The binder covered a mixed surface on the anti-anti-sigma factor of Nonomuraea pusilla: the charged end of a helix, a tryptophan-bearing loop just beyond it, and neighbouring strands and loops with both greasy and charged side chains. The binder was an antibody Fv, numbered here sequentially along each chain. None of these antibodies was made or assayed, and every structure and binding effect is a prediction.

Target sequence: MTAAGAGRRGAPAGTAPSCHLLHADDLVRVTCTRGSGPSVVRLAGEVDASNAAEVGRALARARQIDELIVLDAAGLAFVDVAGVRTLARFCREGWTRLDNVPPRMMRLLRVLNWPLV

Starting antibody: VH: EVQLQESGPSLVKPSQTLSLTCSVTGDSVTSGSWSWIRKFPGNKLEYMGYINSSGRTYYHPSLKSRISITRDTSKNQYYLQLNSVTTEDTATYYCARGIFDYWGQGTSVTVSS VL: DIVLTQSPATLSVTPGDSVSLSCRASQSISDYLHWYQQKSHESPRLLIKYASTLMSGIPSRFSGSGSGTDFTLSINSVETEDFGMYFCQQLLQFPITFGGGTKLEIK

Backbone model:
């Protein structure tokens, strides 16, 4: 019998979805909401060359938790080529639904010939 | 063009191990998720499991004690191993990419004495 | 597990008829439902993702509708190449599950 982690298994999963901050910087906030269905990852702010790598690592962490992901881009105010590459590669994993794609991101995907999954 | 092709024995005896190979061209098995799906006589489809880009696997709970999905990145192949087969494992086996936008041709496997 | 029930099991039609195939989920799956076609001696082909999004290269006579528990695949003016099996599949949660299929056959 192990006494290690008392409360680990006893911590109840609430009926409300859990919400986790995956990454935050001066430009962007990346959050993940877990529930009974796919995890919802939300982007709020801007993704560009300065933070695309950190955003990519945050998305990878979400994938380690749940293979079924909705990537919600409603709050994405700005994205450049580096940002689009990062987001598109994550969506290529095949089990990512990309929701609320901003017009700028759609234009960049078309120019780069990287169609949405 | 992405293509997937299953290969392996068409006949396996009960209690033996079924081993299948999926050969992938036009994409890398280190990118995305790669699945095995089977279709039983009578057209019932069953999702069996996947291996993803980091090498993590998922297995259908009913198969978890008997199934293994692995890959060889140098050959761009991934594999199904199903232990202790019975006649109920007789099916057509498919490999598939991602959200199943690409499927292999399928390979028919009969489990019979 | 989420159970998907397809009806009818077999649908016999004449080319040119319009048809609807039903898929009912045992619990709400929102719009996390895909439709596949499988013709004789072929592998499945993804027709529609997320209940209503037609895949590239699929003829516009195919359409999907529904949300929650009730979903429909519609084929407007069936062509001879459309005969075969049709499966629905949910991607809301693991294990991923498929419906039992509807056979579309020539009358």
């Amino acid at each position: 019998m192990t006494a290690a982690g008392a409360g680990r298994r006893g911590a109840p999963a609430g009926t409300a979805p859990s919400c986790h901050l995956l990454h935050a910087d001066d430009l962007v906030r990346v959050t993940c909401t877990r529930g009974s269905g796919p995890s919802v990852v939300r982007l709020a702010g801007e993704v560009d060359a300065s933070n695309a790598a950190e955003v990519g690592r945050a998305l990878a962490r979400a994938r380690q938790i749940d293979e079924l992901i909705v990537l919600d881009a409603a709050g994405l105010a700005f994205v450049d080529v580096a940002g689009v590459r990062t987001l598109a590669r994550f969506c290529r994993e095949g089990w990512t639904r990309l929701d609320n794609v901003p017009p700028r991101m759609m234009r960049l995907l078309r120019v780069l010939n990287w169609p949405l999954v | 063009e992405v293509q997937l092709q299953e290969s392996g024995p068409s006949l396996v005896k009960p209690s033996q191990t079924l081993s299948l190979t999926c050969s992938v061209t036009g994409d890398s098995v280190t990118s995305g998720s790669w699945s095995w799906i089977r279709k039983f006589p009578g057209n019932k489809l069953e999702y069996m499991g996947y291996i993803n880009s980091s090498g993590r696997t998922y297995y259908h709970p009913s198969l978890k004690s008997r199934i293994s999905i692995t890959r060889d990145t140098s050959k761009n192949q991934y594999y199904l191993q199903l232990n202790s087969v019975t006649t109920e494992d007789t099916a057509t086996y498919y490999c598939a990419r991602g959200i199943f936008d690409y499927w292999g041709q399928g390979t028919s496997v009969t489990v019979s004495s | 597990d989420i159970v998907l029930t397809q009806s009818p099991a077999t649908l016999s039609v004449t080319p040119g008829d319009s048809v609807s195939l039903s898929c009912r989920a045992s619990q709400s799956i929102s719009d996390y439902l895909h439709w596949y076609q499988q013709k004789s001696h072929e592998s499945p082909r993804l027709l529609i993702k997320y209940a209503s999004t037609l895949m590239s290269g699929i003829p516009s006579r195919f359409s999907g509708s529904g949300s929650g528990t009730d979903f429909t695949l519609s084929i407007n003016s069936v062509e001879t190449e459309d005969f075969g099996m049709y499966f629905c599949q949910q991607l809301l949660q693991f294990p991923i599950t498929f419906g039992g299929g509807t056979k579309l056959e020539i009358k």

In the starting model, side chains from both antibody chains gathered around target W95. Heavy D27 formed a salt bridge with target R92, and light D31 formed one with target R97. Each step was compared with the parent sequence, meaning the best design up to that point.

In the first step, heavy S35→L with light Y50→N was predicted to weaken binding greatly. Heavy S35 in CDR-H1 had only grazed target W95, while light Y50 in CDR-L2 had lain against target R97. The variant could not be placed reliably, so its contacts were unknown. Asparagine may have been a poor replacement for a ring that can support an arginine's long side chain.

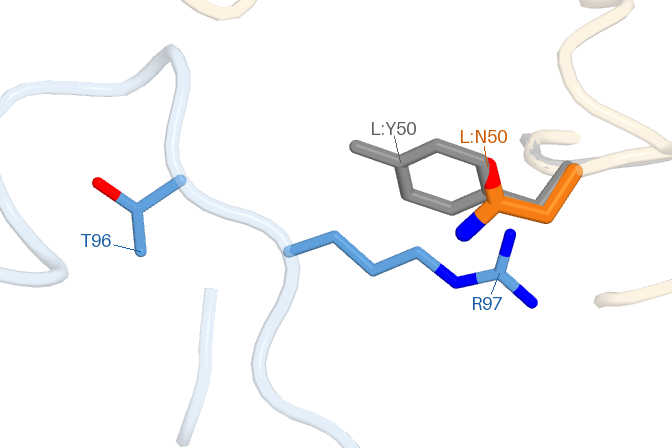
Light Y50→N is overlaid on the parent pose near target T96 and R97, with the old side chain gray, the new one orange and target residues blue. Dashes in these pictures mark polar contacts in a single prediction; a bond that most other predictions lack is treated as absent in the text.

Per the model, heavy S53→R with light Y50→N probably impaired recognition of the target severely. Heavy S53 in CDR-H2 had hydrogen-bonded to target E93. Arginine might seem a natural partner for glutamate, but no dependable pose emerged. Because light Y50→N was present again, the arginine could not be judged separately.

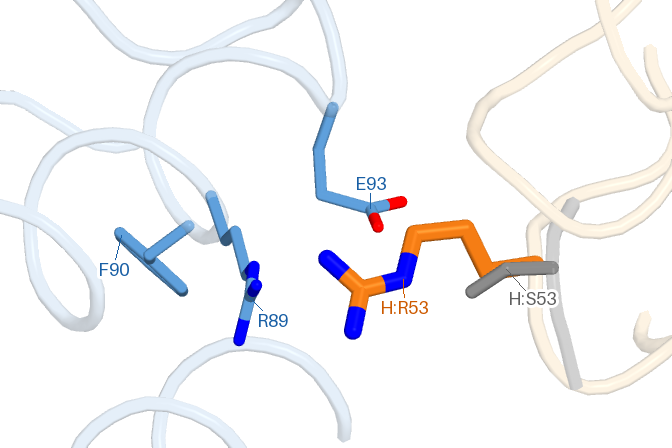
Heavy S53→R is overlaid on the parent pose beside target R89, F90 and E93.

After heavy Y50→T with heavy R56→Y, both in CDR-H2, computed affinity was reduced. Heavy Y50 had packed against target E67 and W95, whereas the shorter threonine hardly reached W95. Heavy R56 had brushed target R63, Q64 and E67, and its replacement found no lasting partner. Light Y32 also lost contact with target R97. Thinner packing plausibly explained the decline.

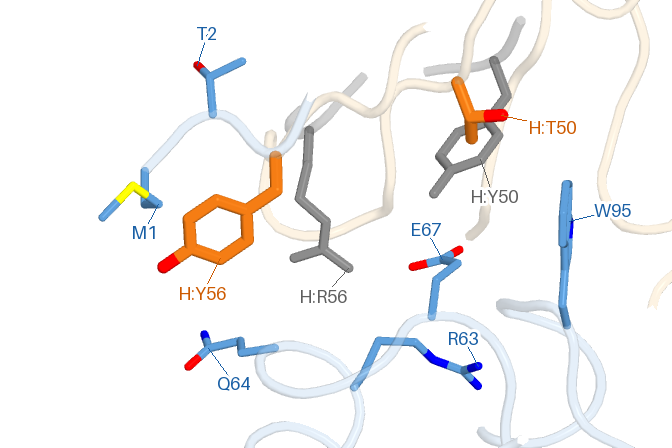
Heavy Y50→T and R56→Y are shown with target R63, Q64, E67 and W95.

There was reason to expect that heavy G32→H with light Q93→Y made binding much weaker. Heavy G32 in CDR-H1 had sat at the margin of target E93, and light Q93 in CDR-L3 had skimmed target S36 and L68. The variant had no trustworthy pose, and such light contacts did not explain so large a loss.

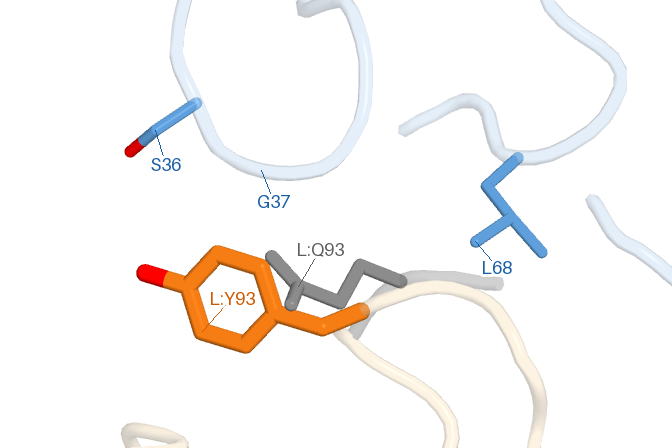
Light Q93→Y is overlaid on the parent pose near target S36, G37 and L68.

Heavy S33→D with light L91→I probably left the binder holding the target far less tightly in the model. Heavy S33 had rested against target W95, and light L91 against target L68. No convincing complex was found. Burying a carboxylate beside tryptophan and near target E93 could have been costly, although isoleucine's different branching might also have mattered.

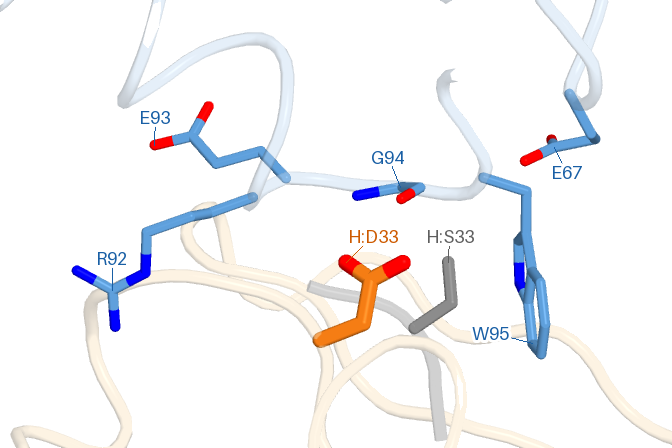
Heavy S33→D is shown among target E67, E93, G94 and W95.

In the computational screen, light L92→V with light Q93→F was predicted to weaken binding sharply. Light L92 had packed against target P38, next to the glancing contacts of light Q93. The pose again became uncertain. Valine may have been too short to cover the proline, or phenylalanine may have suited the adjacent position poorly.

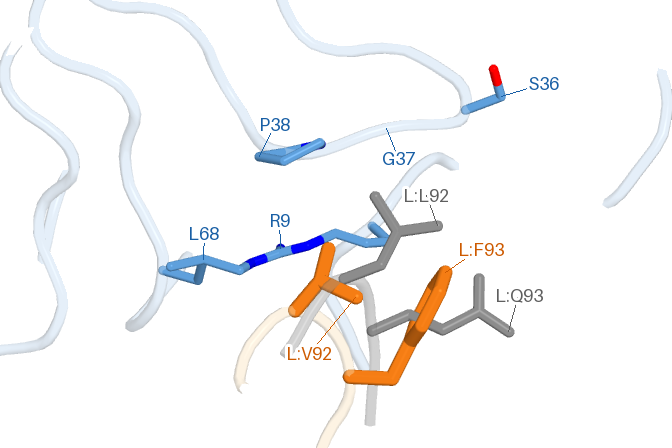
Light L92→V and Q93→F are shown near target S36, G37, P38 and L68.

Per the model, heavy G98→F, light Y32→F and light L92→Y together probably enhanced recognition. In CDR-H3, heavy F98 traded the glycine's backbone hydrogen bond to target W95 for packing against W95 and V117. Light F32 kept the tyrosine's contacts with target P38, V70 and R97, suggesting that the hydroxyl was dispensable.

Light Y92 spread across target S36, G37 and P38, hydrogen-bonding to S36 and the G37 backbone, while light Q93 gained a hydrogen bond to the S36 backbone. Tyrosine seemed suited to this loop, offering a flat face for proline and a hydroxyl for polar groups. Credit could not be divided, and all three substitutions entered the parent sequence.

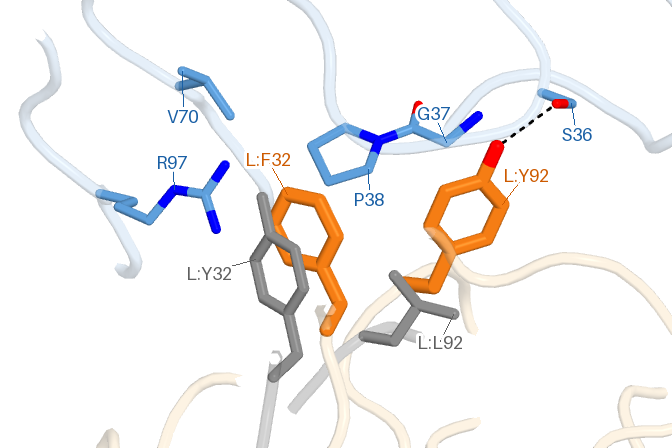
Light L92→Y and Y32→F are shown with target S36, G37, P38, V70 and R97.

With heavy Y50→L, light Y50→T and light Y92→M, predicted affinity fell steeply. The three tyrosines had engaged separate patches: heavy Y50 at target E67 and W95, light Y50 at target R97, and light Y92 at the target S36–P38 loop. No reliable pose remained, perhaps because ring packing and hydrogen bonds were removed together.

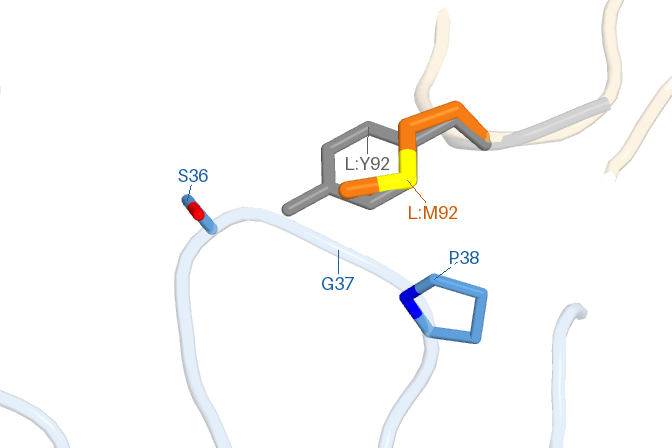
Light Y92→M is shown beside target S36, G37 and P38.

There was reason to expect much weaker binding from light D31→W with light Q93→L. Light D31 in CDR-L1 had paired with the charge of target R97, and light Q93 had bonded to the target S36 backbone. Neither hydrophobic side chain could supply those polar interactions, which may explain why the variant could not be positioned with confidence.

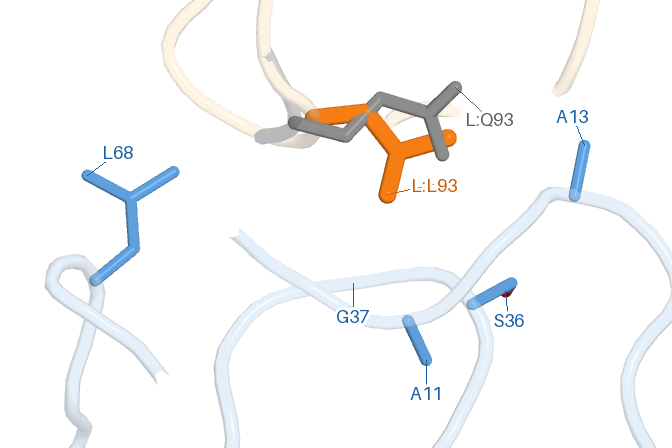
Light Q93→L is overlaid on the parent pose near target S36, G37 and L68.

Heavy G32→Y with light F94→M probably left the modelled binder gripping the target more tightly. Where glycine had scarcely met the helix, heavy Y32 packed against target R92, a common pairing of ring and arginine. Flexible light M94 kept the phenylalanine's contacts with target E67 and L68 but gave up R9. Heavy S33 gained a backbone hydrogen bond with target R92, and heavy Y58 began packing against target E67 as heavy Y50 stopped. Both substitutions were carried forward.

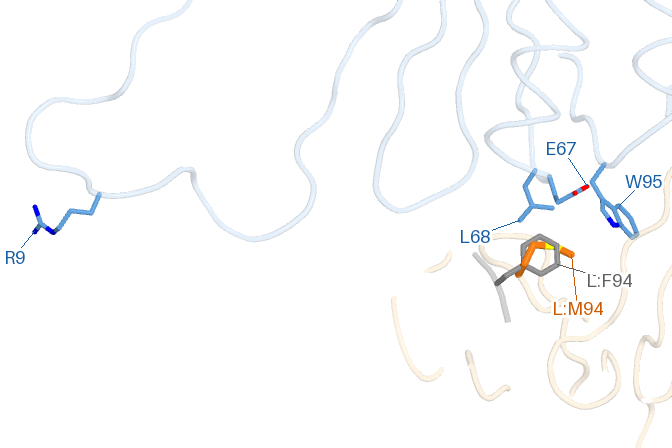
Light F94→M is shown with target R9, E67, L68 and W95.

In the screen, heavy S31→D with light I96→V was predicted to strengthen binding. Heavy S31 had by then only brushed target R92, whereas D31 made a backbone hydrogen bond to it; heavy S33 lost its own. Light V96 stayed against target W95, and light M94 now reached that ring too, possibly because valine left more room. Heavy I99 gained packing against target R92 and P115. This pair also joined the parent sequence.

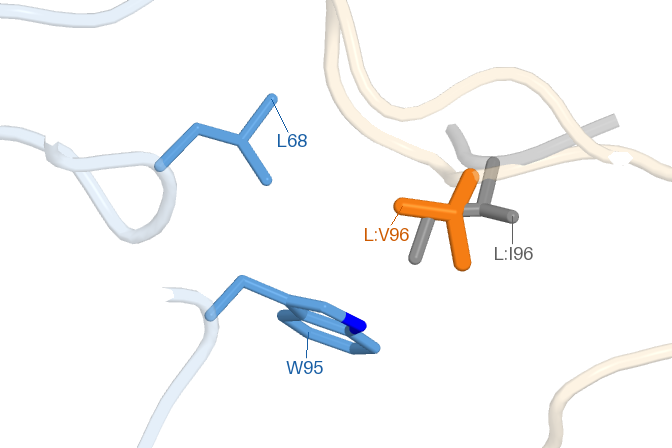
Light I96→V is shown beside target L68 and W95.

Per the model, heavy R56→S, heavy I99→L and light Y92→I probably impaired recognition badly. Serine lost the salt bridge that heavy R56 now made with target E67. Heavy L99 kept target V117 but lost R92 and P115, suggesting that shape mattered even between isomers. Light I92 retained only target P38, and the hydrogen bonds from light positions 92 and 93 to target S36 disappeared.

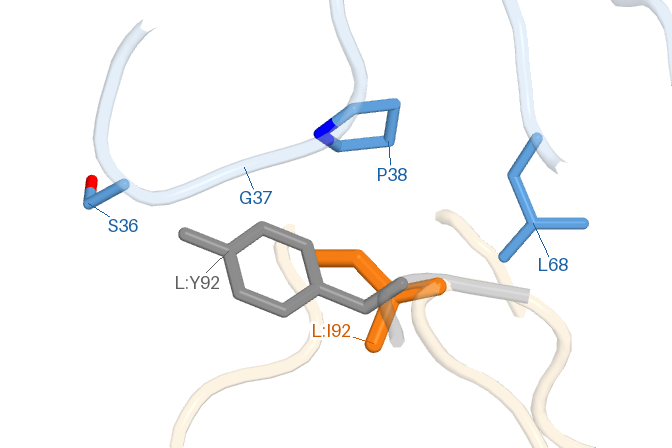
Light Y92→I is shown near target S36, G37, P38 and L68.

Computed affinity after heavy D31→W, light F32→L and light L91→W was greatly reduced. Heavy W31 lost the hydrogen bond to target R92, and light L32 held target P38 but no longer V70 or R97. Light W91 extended the leucine's contact with target W95 to L68, T96 and R97. Its bulk may have displaced neighbours, since light M94 left W95 and heavy I99 left R92 and P115. Broader contact at one position did not guarantee a better interface.

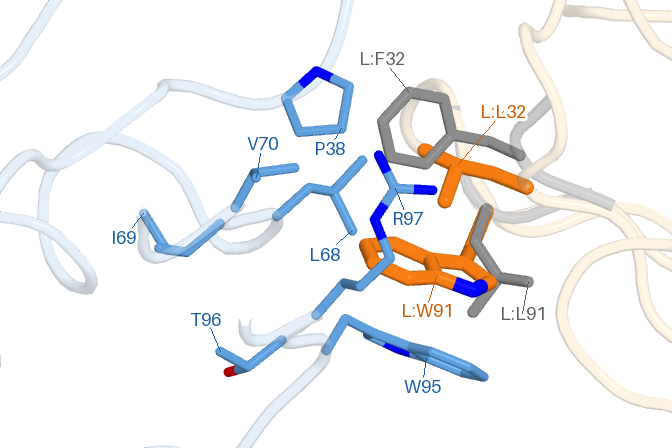
Light L91→W and F32→L are shown with target P38, L68, V70, W95, T96 and R97.

There was reason to expect that heavy Y58→R with light F32→A made binding far weaker. Heavy R58 formed a salt bridge with target E67, but heavy R56 lost its own, and the tyrosine's contact with target W95 vanished. Light A32 kept none of the ring's contacts with target P38, V70 and R97. Packing had apparently been sacrificed merely to relocate a charge pair.

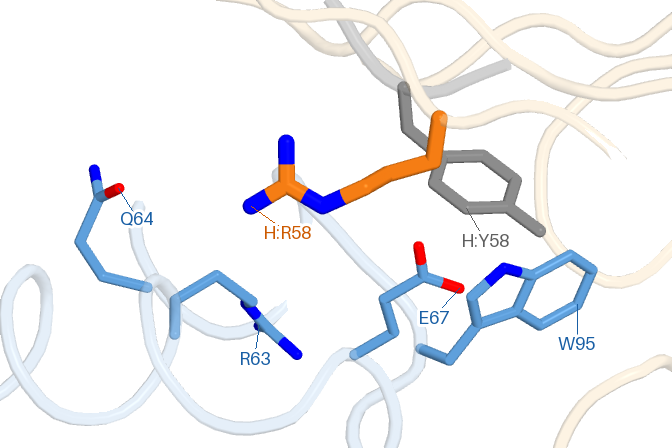
Heavy Y58→R is shown with target R63, Q64, E67 and W95.

Heavy Y32→D with heavy F98→V probably left the modelled binder holding on about as tightly. Heavy D32 replaced ring packing on target R92 with a salt bridge. Heavy V98 still touched target W95, bonded to it through the backbone, and met E93 instead of G94. However, heavy D31 lost its hydrogen bond, heavy I99 left target P115 and V117, and positive heavy R97 lay close to target R92. Gains and losses seemed to cancel, and the parent sequence was retained.

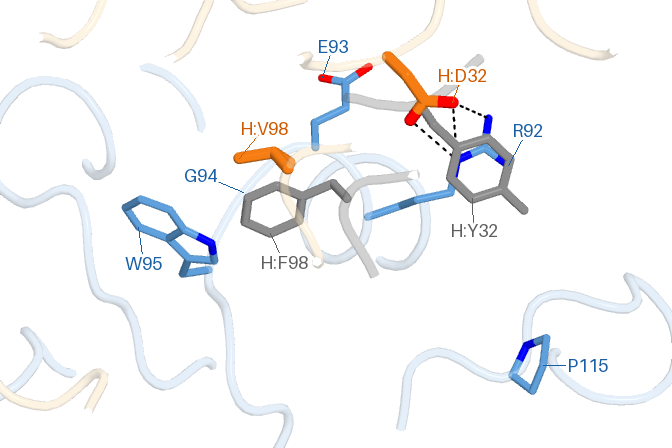
Heavy Y32→D and F98→V are shown with target R92, E93, G94, W95 and P115.

The best design was therefore that of the eleventh step, carrying heavy S31→D, G32→Y and G98→F with light Y32→F, L92→Y, F94→M and I96→V. It was predicted to bind far better than the starting antibody, with a confidently modelled interface.

Final antibody: VH: EVQLQESGPSLVKPSQTLSLTCSVTGDSVTDYSWSWIRKFPGNKLEYMGYINSSGRTYYHPSLKSRISITRDTSKNQYYLQLNSVTTEDTATYYCARFIFDYWGQGTSVTVSS VL: DIVLTQSPATLSVTPGDSVSLSCRASQSISDFLHWYQQKSHESPRLLIKYASTLMSGIPSRFSGSGSGTDFTLSINSVETEDFGMYFCQQLYQMPVTFGGGTKLEIK

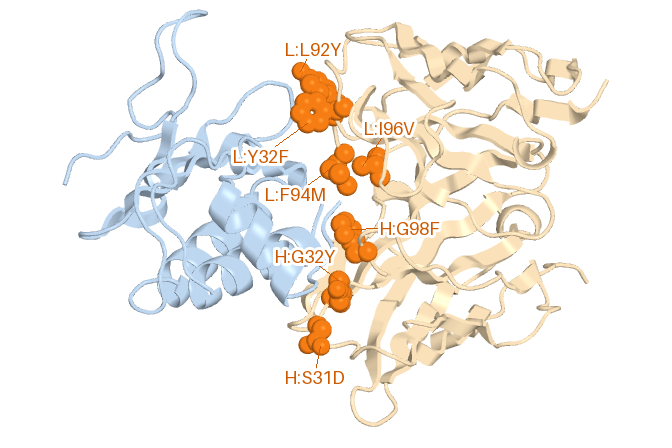
The whole final complex is shown with the target pale blue, the binder pale orange and the side chains that differ from the start as orange spheres.

Since substitutions always came in groups, the preferences at single positions remained inferences. The predictions favored surrounding target W95 with aromatics at heavy 47, 50, 58 and 98 and moderately sized hydrophobic side chains at light 91, 94 and 96. Target R97 was best served by light D31 alongside rings at light 32 and 50, and the target S36–P38 loop by light Y92 and Q93. Target E67 and E93 suited the polar partners heavy Y50, R56 and S53, while target R92 suited heavy D31, Y32 and I99. Aspartate at heavy 32 and valine at heavy 98 were tolerated together.

The predictions disfavored designs that shrank the rings at heavy 50 or light 32, 50 and 92, made light 31 or 93 hydrophobic, or placed charge or extra bulk at heavy 33 or light 91 beside target W95.